# Designing a nanobody against an Erysipelotrichaceae copper-exporting protein

An isoleucine projects from a target helix into the middle of the binding site, where the nanobody's CDR1, CDR3 and framework gather around it. The target is a copper-exporting protein, or possibly one domain of it, from an Erysipelotrichaceae bacterium. All structures and binding changes here are computed predictions, not observations.

Target sequence: MISKKISIKGMHCSHCAGLINIELYSIKEVMDVKVDIRDQQAIVRLKQDIDNALLIRAVEKAGYMVEFIS

Starting nanobody: QVQLQESGGGLVQPGGSLRLSCAASGDFDSLDYVGWYRQAPGHQRELVAVKYKAGGARYTESVKGRFTISRDNARKMVYLQMNSLKPEDTAVYYCNAQRLIVRGSIVTAEPYWGQGTQVTVSS

Modelled complex:
């Protein structure tokens, strides 16, 4: 199990967080998503490592911008 | 707890229509999002449509104007009407629902998944 932290710009409400959850869960390796509106980040737990580009595309489909992934 | 069961998949010719149904058991009213995902062999699962509890819907670009998602709260059902079907719509379709849990600034989702129903569009 691998954990990644995605810094996200412009995420200010629970609906924003909901959209990010929806798109991240389209990635089959995603087991768990925790979105922190105050810290502007999502923590994603994965069954196995994946290309960060998949995470970036999911957040962008939700309508938000990724600053970095750590 | 919520359990989801899909039905309505099958074989159809290009240009045809199908209606997928998803029956929910349990606490349907707690679901903030209901929707459909699909996965073709060799491809990632993709969101097809989602219906928000508060109203409104969102569709992936390739199905806009052809597919319509609806939610019947009284019957605890989610539907996907699929019109003008194309071979590229061939996939296993999964009913999905999510309950959001908000604690202060932290938002998590509890996802629920059906087992999938096959849709095949071939000439």
């Amino acid at each position: 199990m691998i954990s990644k932290k995605i810094s996200i710009k412009g995420m200010h409400c629970s609906h924003c967080a909901g959209l990010i959850n929806i798109e991240l869960y389209s990635i089959k390796e995603v087991m768990d998503v925790k979105v922190d509106i105050r810290d502007q980040q999502a923590i994603v737990r994965l069954k196995q490592d994946i290309d960060n580009a998949l995470l970036i595309r999911a957040v962008e489909k939700a309508g938000y911008m990724v600053e970095f992934i750590s | 707890q919520v359990q989801l069961q899909e039905s309505g998949g099958g074989l159809v010719q290009p240009g045809g229509s199908l209606r997928l149904s998803c029956a929910a058991s349990g606490d349907f009213d707690s679901l903030d999002y209901v929707g459909w995902y699909r996965q073709a062999p060799g491809h990632q699962r993709e969101l097809v449509a989602v219906k928000y509890k508060a109203g409104g819907a969102r569709y992936t670009e390739s199905v806009k104007g052809r597919f319509t998602i609806s939610r019947d709260n009284a019957r605890k059902m989610v539907y996907l009407q699929m019109n003008s079907l194309k071979p590229e719509d061939t996939a296993v379709y999964y009913c999905n629902a999510q309950r959001l849990i908000v604690r202060g600034s932290i938002v998590t989702a509890e996802p629920y998944w059906g087992q999938g129903t096959q849709v095949t569009v071939s000439s």

Numbering runs sequentially along each chain, without an antibody scheme, making that isoleucine target I22. Residues belong to the binder unless marked as the target's. Each variant is built on and compared with the working design, the best so far.

1. Would Y33N/L100P tighten or loosen the predicted grip on the target? Loosen it, greatly. In the starting design, Y33 of CDR1 rests on target G18 and I22, and L100 of CDR3 also covers target G18. The variant cannot be placed reliably, so its contacts are unknown. Losing the aromatic ring or constraining the loop with proline could each be responsible, and neither edit is kept.

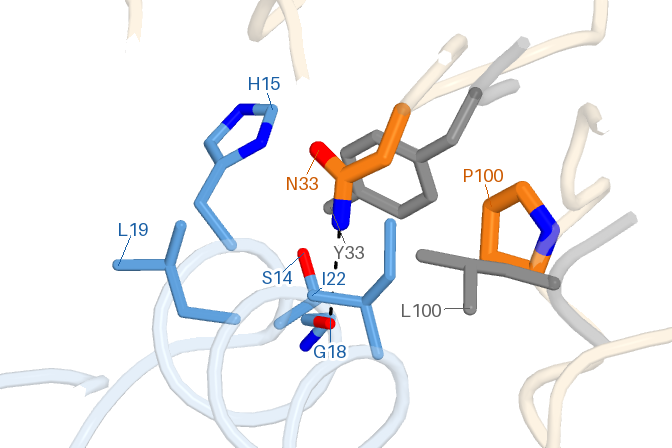
Y33N/L100P near target H15, G18 and I22, with old side chains gray, new ones orange and target residues blue. In every panel, a dashed line is a polar contact in that particular model; the text counts only contacts that most of the models share.

2. Is Y52D/L100E likely to gain or lose affinity? It is predicted to gain. Y52 in CDR2 lies against target H15 and L19, whereas D52 only grazes the histidine. E100 trades leucine's packing on target G18 for glancing contact with target S14, A17 and G18. These lighter contacts do not explain the gain, and neither edit can take sole credit. Both enter the working design.

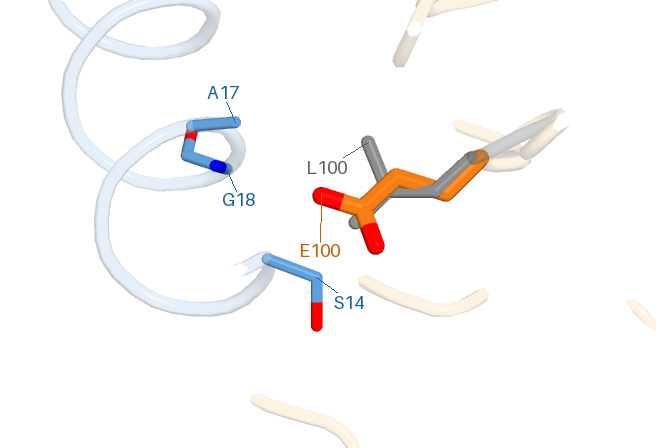
L100E beside target S14, A17 and G18.

3. If Q98M/T108R were made, would binding suffer? No, predicted binding would improve. In CDR3, M98 keeps glutamine's contact with target I22 and also reaches target Y25, giving both a flexible, nonpolar partner. R108 lies against target K34, as threonine does, and adds a salt bridge to target D32. Either change could account for the gain, and both are carried forward.

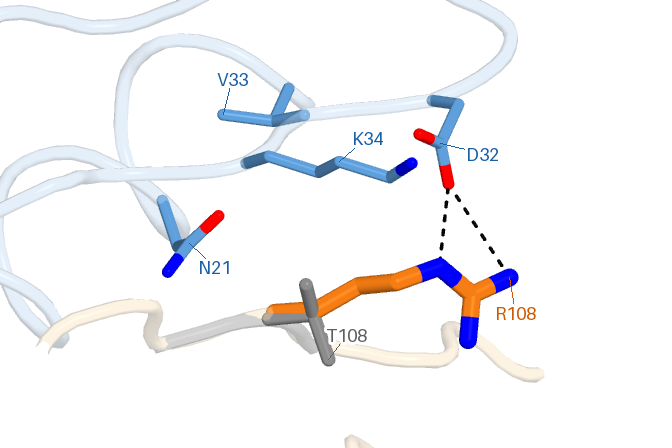
T108R with target N21, D32, V33 and K34.

4. Is P111L a help, a hindrance or neither for binding? A hindrance, the model predicts. Proline and leucine at this CDR3 position both sit against target Y25. Although M98 and E100 gain contacts, framework Q44 parts from target L54, R45 parts from target S26, and R108 comes close to the like charge of target K34. Leucine's length may shift the binder unfavorably. The edit is dropped.

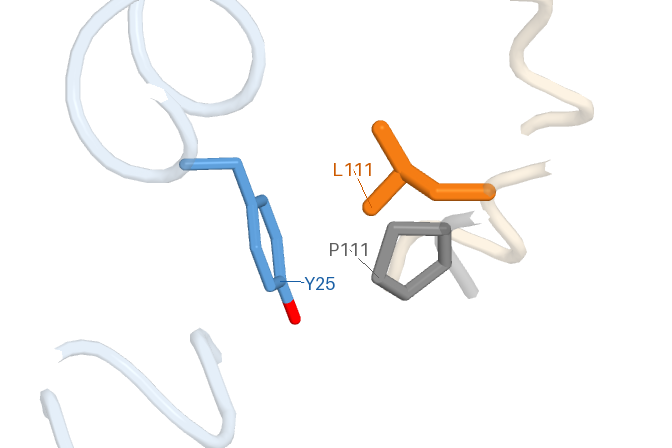
P111L beside target Y25.

5. Does E100L/A109K bind less or more avidly than the working design? Far less avidly, by prediction. Beforehand, E100 skims target G18, while A109 in CDR3 nestles against target N21 and makes a backbone hydrogen bond to target Y25. No dependable arrangement emerges for the variant. A long, charged lysine may not fit where alanine does, though this pair cannot isolate the cause. Neither edit stays.

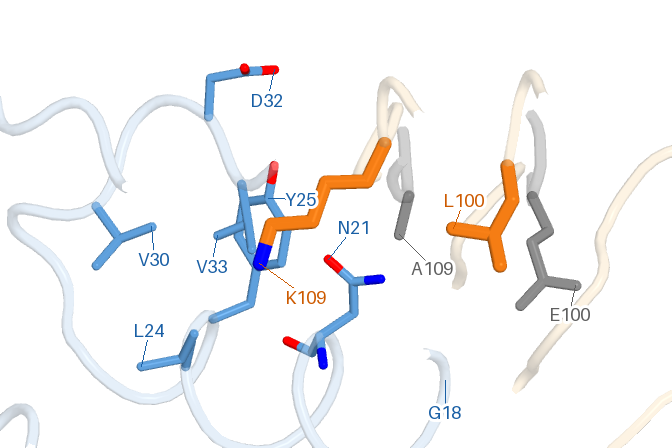
E100L/A109K laid onto the earlier design's pose, near target G18, N21, Y25 and V33.

6. In the computational model, does V107K/P111M tighten or loosen the complex? It loosens it severely. V107 in CDR3 touches target A17 and pairs its backbone with target V35, on a strand, while P111 meets target Y25. The variant's placement is too uncertain to yield contacts. Forcing a charge into valine's nonpolar surroundings is a plausible cost, and methionine's length may add another. Both edits are discarded.

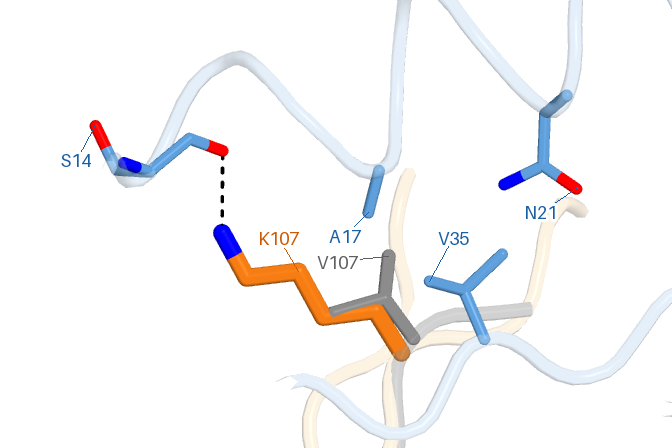
V107K among target S14, A17, N21 and V35.

7. Would Y33D tighten or loosen the modelled grip? Loosen it, by a wide margin. Tyrosine covers target G18 and I22, but aspartate scarcely reaches the isoleucine. Framework contacts also disappear, between R45 and target S26 and between W113 and target Y25. Glycine leaves an open patch on a helix, which a broad ring probably fills much better than a short, charged group. Y33 stays.

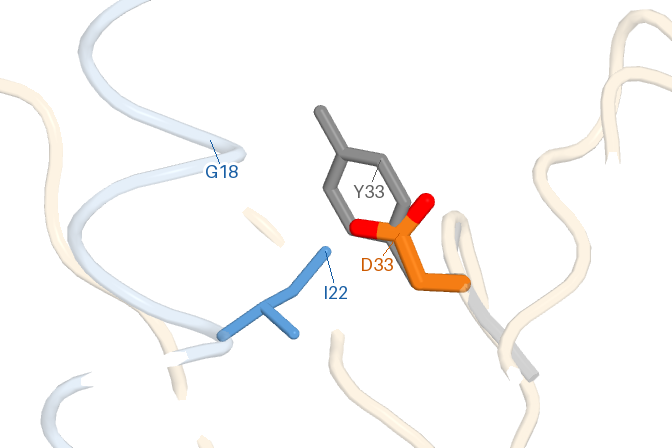
Y33D beside target G18 and I22.

8. Is P111V likely to gain or lose affinity? A gain is predicted. Valine keeps proline's contact with target Y25, while R58 loses its links to target E23 and K61, and A109 stops packing on target N21. The contacts alone do not explain the improvement. Perhaps compact valine frees the backbone from proline's ring without adding leucine's reach. V111 joins the working design.

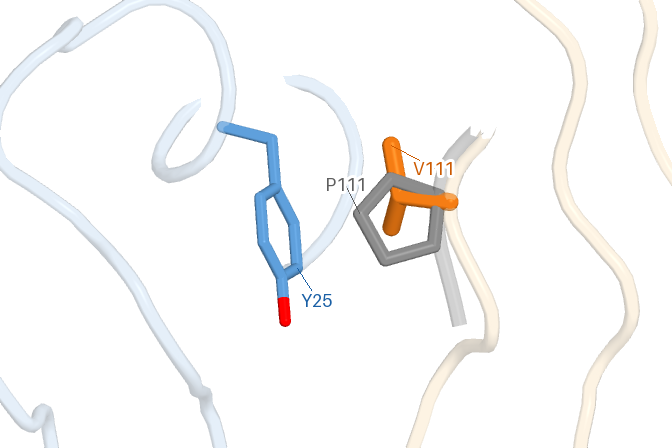
P111V beside target Y25.

9. If E100L/V111P were made, would binding suffer? Yes, predicted binding would suffer. Both edits restore starting residues: L100 settles back onto target G18, and P111 replaces valine against target Y25. A109 regains target N21, but V50 loses target I22. Undoing the helpful valine may be enough to explain the decline, and neither edit is kept. Because L100 permits a defined complex here, A109K becomes the likelier culprit in variant 5.

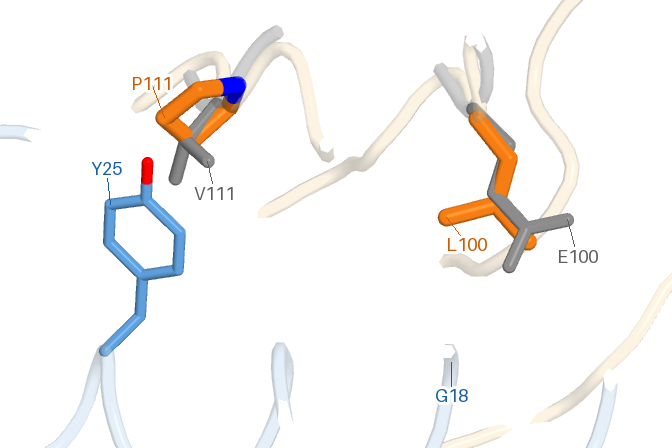
E100L/V111P with target G18 and Y25.

10. What is the verdict on Y33E/V107Y: a help, a hindrance or neither? A large hindrance to predicted binding. E33 gives up tyrosine's cover of target G18 and only brushes target I22. Y107 preserves valine's contacts with target A17, V35 and I37 and adds target S14. The resemblance to Y33D points toward the lost ring at 33, leaving the effect of Y107 unresolved. The working design stands.

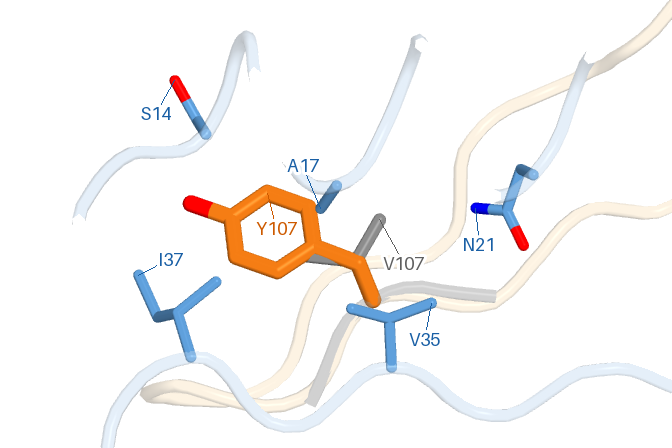
V107Y among target S14, A17, V35 and I37.

11. Does M98L bind less or more avidly than the working design? Much less avidly, in the model. Methionine spans target I22 and Y25, whereas leucine meets target N21 and I22 and leaves the tyrosine. V50 also loses target I22. Both side chains are nonpolar, so shape probably matters: an unbranched chain may thread into a space that a forked one fits poorly. M98 is retained.

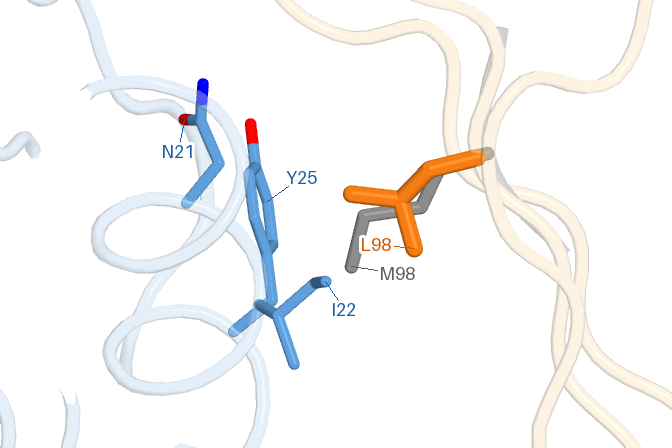
M98L with target N21, I22 and Y25.

12. Does V50F/I106H tighten or loosen the modelled complex? It loosens it. In CDR2, F50 extends valine's contact with target I22 to target L19. In CDR3, H106 lies along target K34 and D36, as isoleucine does, and adds a hydrogen bond to that aspartate. The added contacts do not explain the loss, though crowding by phenylalanine or the cost of stripping water from histidine might. Neither edit is adopted.

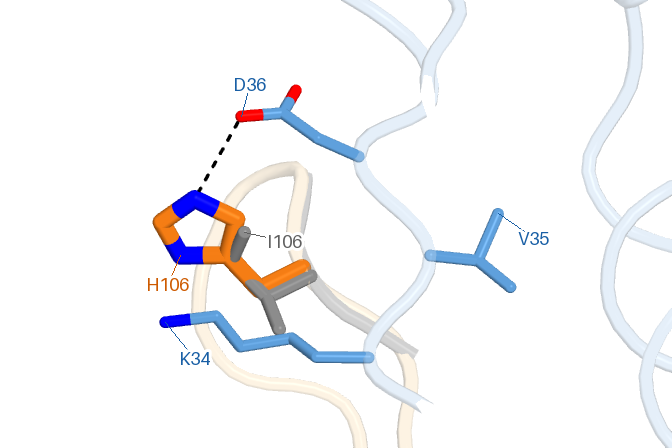
I106H alongside target K34, V35 and D36.

13. Would M98F tighten or loosen the predicted grip? Loosen it. Phenylalanine retains methionine's contacts with target I22 and Y25 and, like leucine, also presses on target N21. Keeping the tyrosine contact may be why it costs less than leucine, while its rigid ring may still fit less comfortably than a flexible chain. Methionine remains in place.

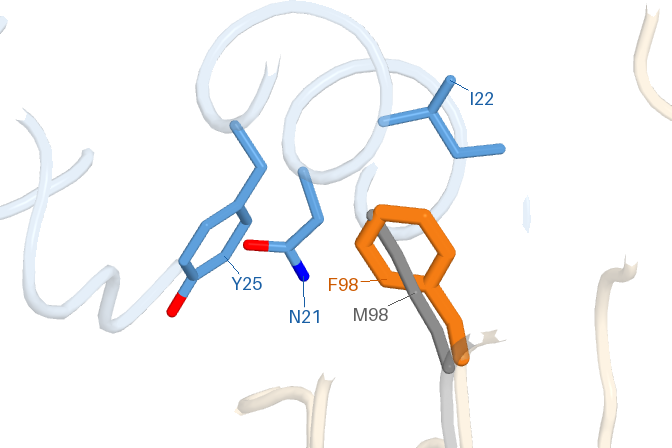
M98F with target N21, I22 and Y25.

14. Is E100H likely to gain or lose affinity? It is expected to lose. Glutamate only skims target G18, and histidine makes similarly faint contact with target S14, G18 and N21. Elsewhere, R108 approaches the positive charge of target K34, as in variant 4. Those faint contacts explain little, but that repulsion or the loss of a negative charge could contribute. E100 is kept.

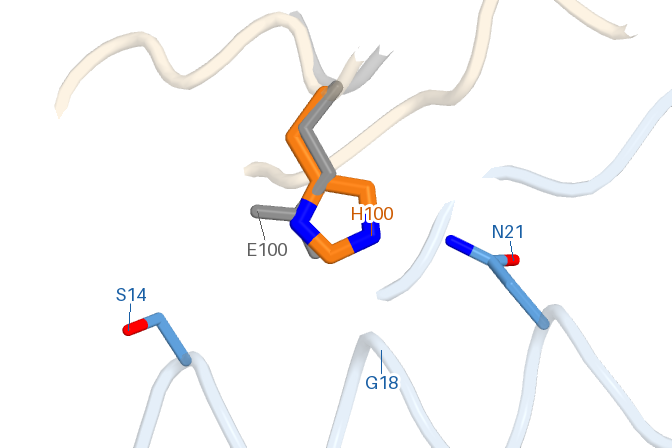
E100H near target S14, G18 and N21.

15. If R58K/S105N were made, would binding suffer? No, it is predicted to hold about steady. In CDR2, K58 exchanges arginine's contact with target L19 for a salt bridge to target E23 and a hydrogen bond to the backbone of target K61. In CDR3, N105 loses serine's hydrogen bond to target D36 but keeps the backbone pairing with target I37 and contact with target R38. The effects may be small or may cancel, and the working design is unchanged.

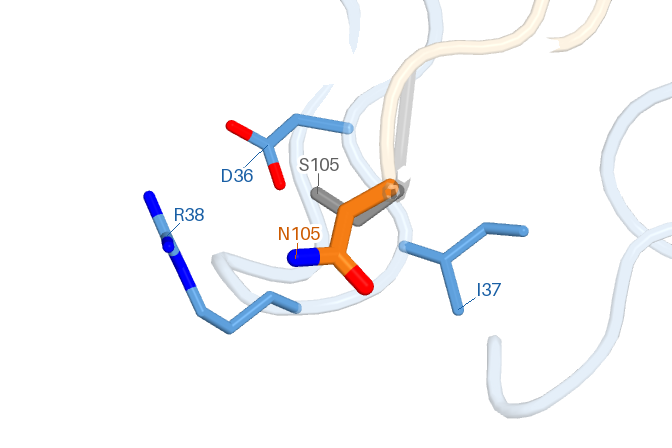
S105N beside target D36, I37 and R38.

16. Is S105D a help, a hindrance or neither? Neither, really, for predicted binding. Aspartate gives up serine's hydrogen bond to target D36, while still pairing with the backbone of target I37 and leaning on target R38. This single edit suggests that the serine's bond is dispensable. With nothing clearly gained, S105 stays.

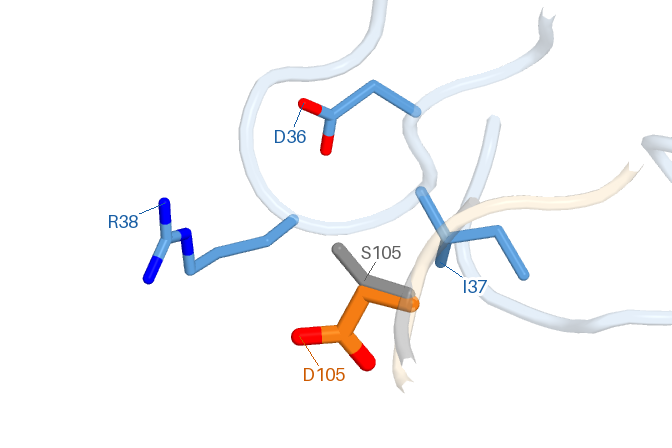
S105D beside target D36, I37 and R38.

17. Does E100Q/V107A bind less or more avidly than the working design? Far less avidly, as computed. A107 keeps the backbone bond to target V35 but loses valine's packing against target A17 and I37. Q100 moves from grazing target G18 to hydrogen bonding with the backbone of target S14, and framework Q44 loses target L54. An underfilled space at 107 is a plausible cause, although the charge removed at 100 may also matter. Both edits are dropped.

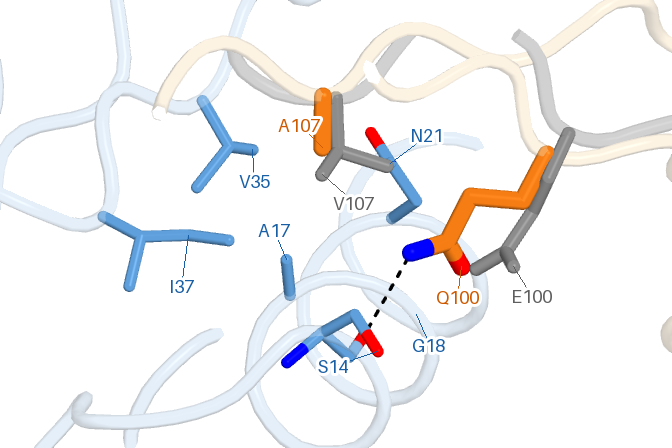
E100Q/V107A among target S14, A17, G18, V35 and I37.

18. In the computational model, does S105W tighten or loosen the complex? Neither; it holds about as well as before. Tryptophan loses the hydrogen bond to target D36 and preserves the backbone pairing with target I37 and contact with target R38. Tolerance of such a large ring suggests that there is spare room here and that the backbone does most of the work. Serine is retained.

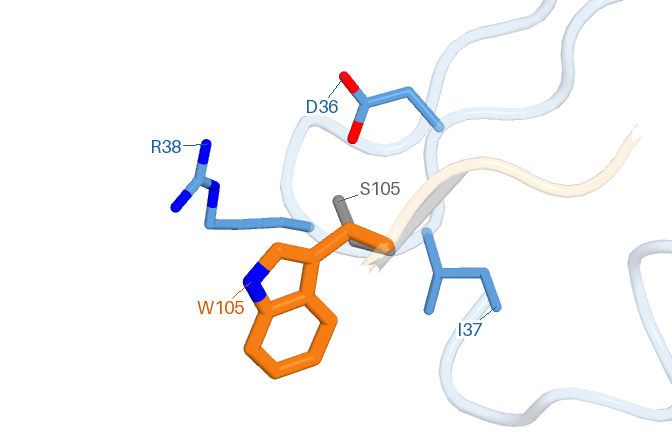
S105W beside target D36, I37 and R38.

19. Would S105G/V107S tighten or loosen the predicted grip? Loosen it, sharply. The backbone bonds to target I37 and V35 survive, but G105 loses the contacts with target D36 and R38, and S107 loses those with target A17 and I37. Given the tolerance at 105 and the echo of variant 17, losing valine's nonpolar bulk is the likelier cause, though glycine could also slacken the loop. Neither edit is kept.

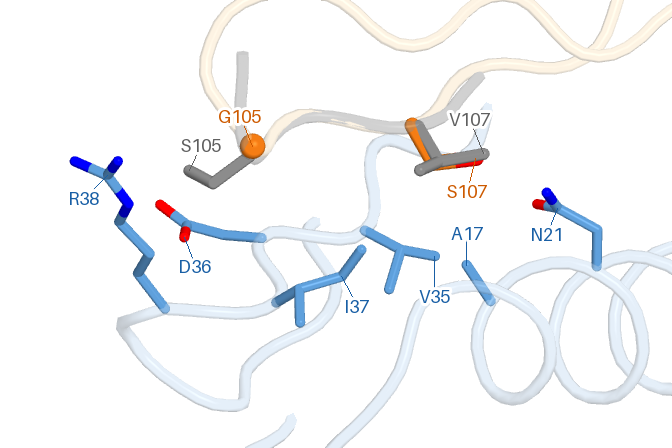
S105G/V107S with target A17, V35, D36, I37 and R38.

The best design overall is variant 8, which carries Y52D/Q98M/L100E/T108R/P111V and is predicted to bind far better than the starting nanobody.

Final sequence: QVQLQESGGGLVQPGGSLRLSCAASGDFDSLDYVGWYRQAPGHQRELVAVKDKAGGARYTESVKGRFTISRDNARKMVYLQMNSLKPEDTAVYYCNAMREIVRGSIVRAEVYWGQGTQVTVSS

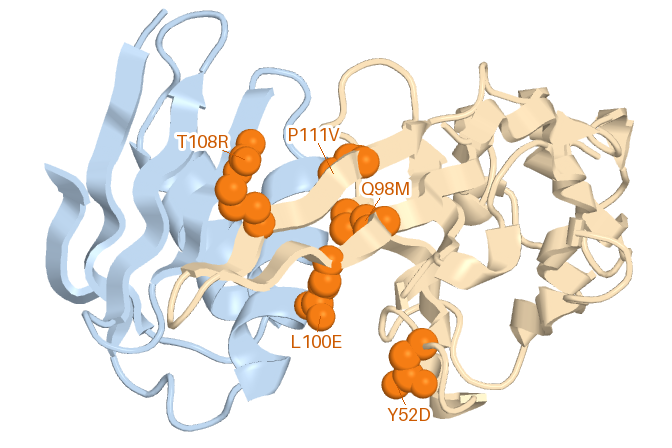
The whole final complex, with the target pale blue, the binder pale orange and side chains that differ from the start as orange spheres.

The predictions favor a binder that covers the helix around target I22 with well-fitted, largely nonpolar side chains. That means tyrosine at 33 over target G18 and I22, flexible methionine at 98 across target I22 and Y25, and compact valine at 111 against target Y25. Framework Y37, R45, L47 and W113 line the same helix, although no edit tests them.

Along the target's strand, the favored design pairs backbones through 105 and 107, with valine at 107 filling the space by target A17 and I37. Position 105 accepts side chains from serine to tryptophan. Arginine at 108, bridging to target D32, and the acidic residues at 52 and 100 all arrive in favorable pairs, so their separate contributions are uncertain, though glutamate at 100 outperforms histidine.

The predictions argue against an acid at 33, leucine or phenylalanine at 98, and leucine at 111. Less certainly, because the evidence comes from paired edits, they disfavor small or charged residues at 107, lysine at 109, and F50 together with H106. On this target, preserving close nonpolar fit appears to count for more than adding contacts.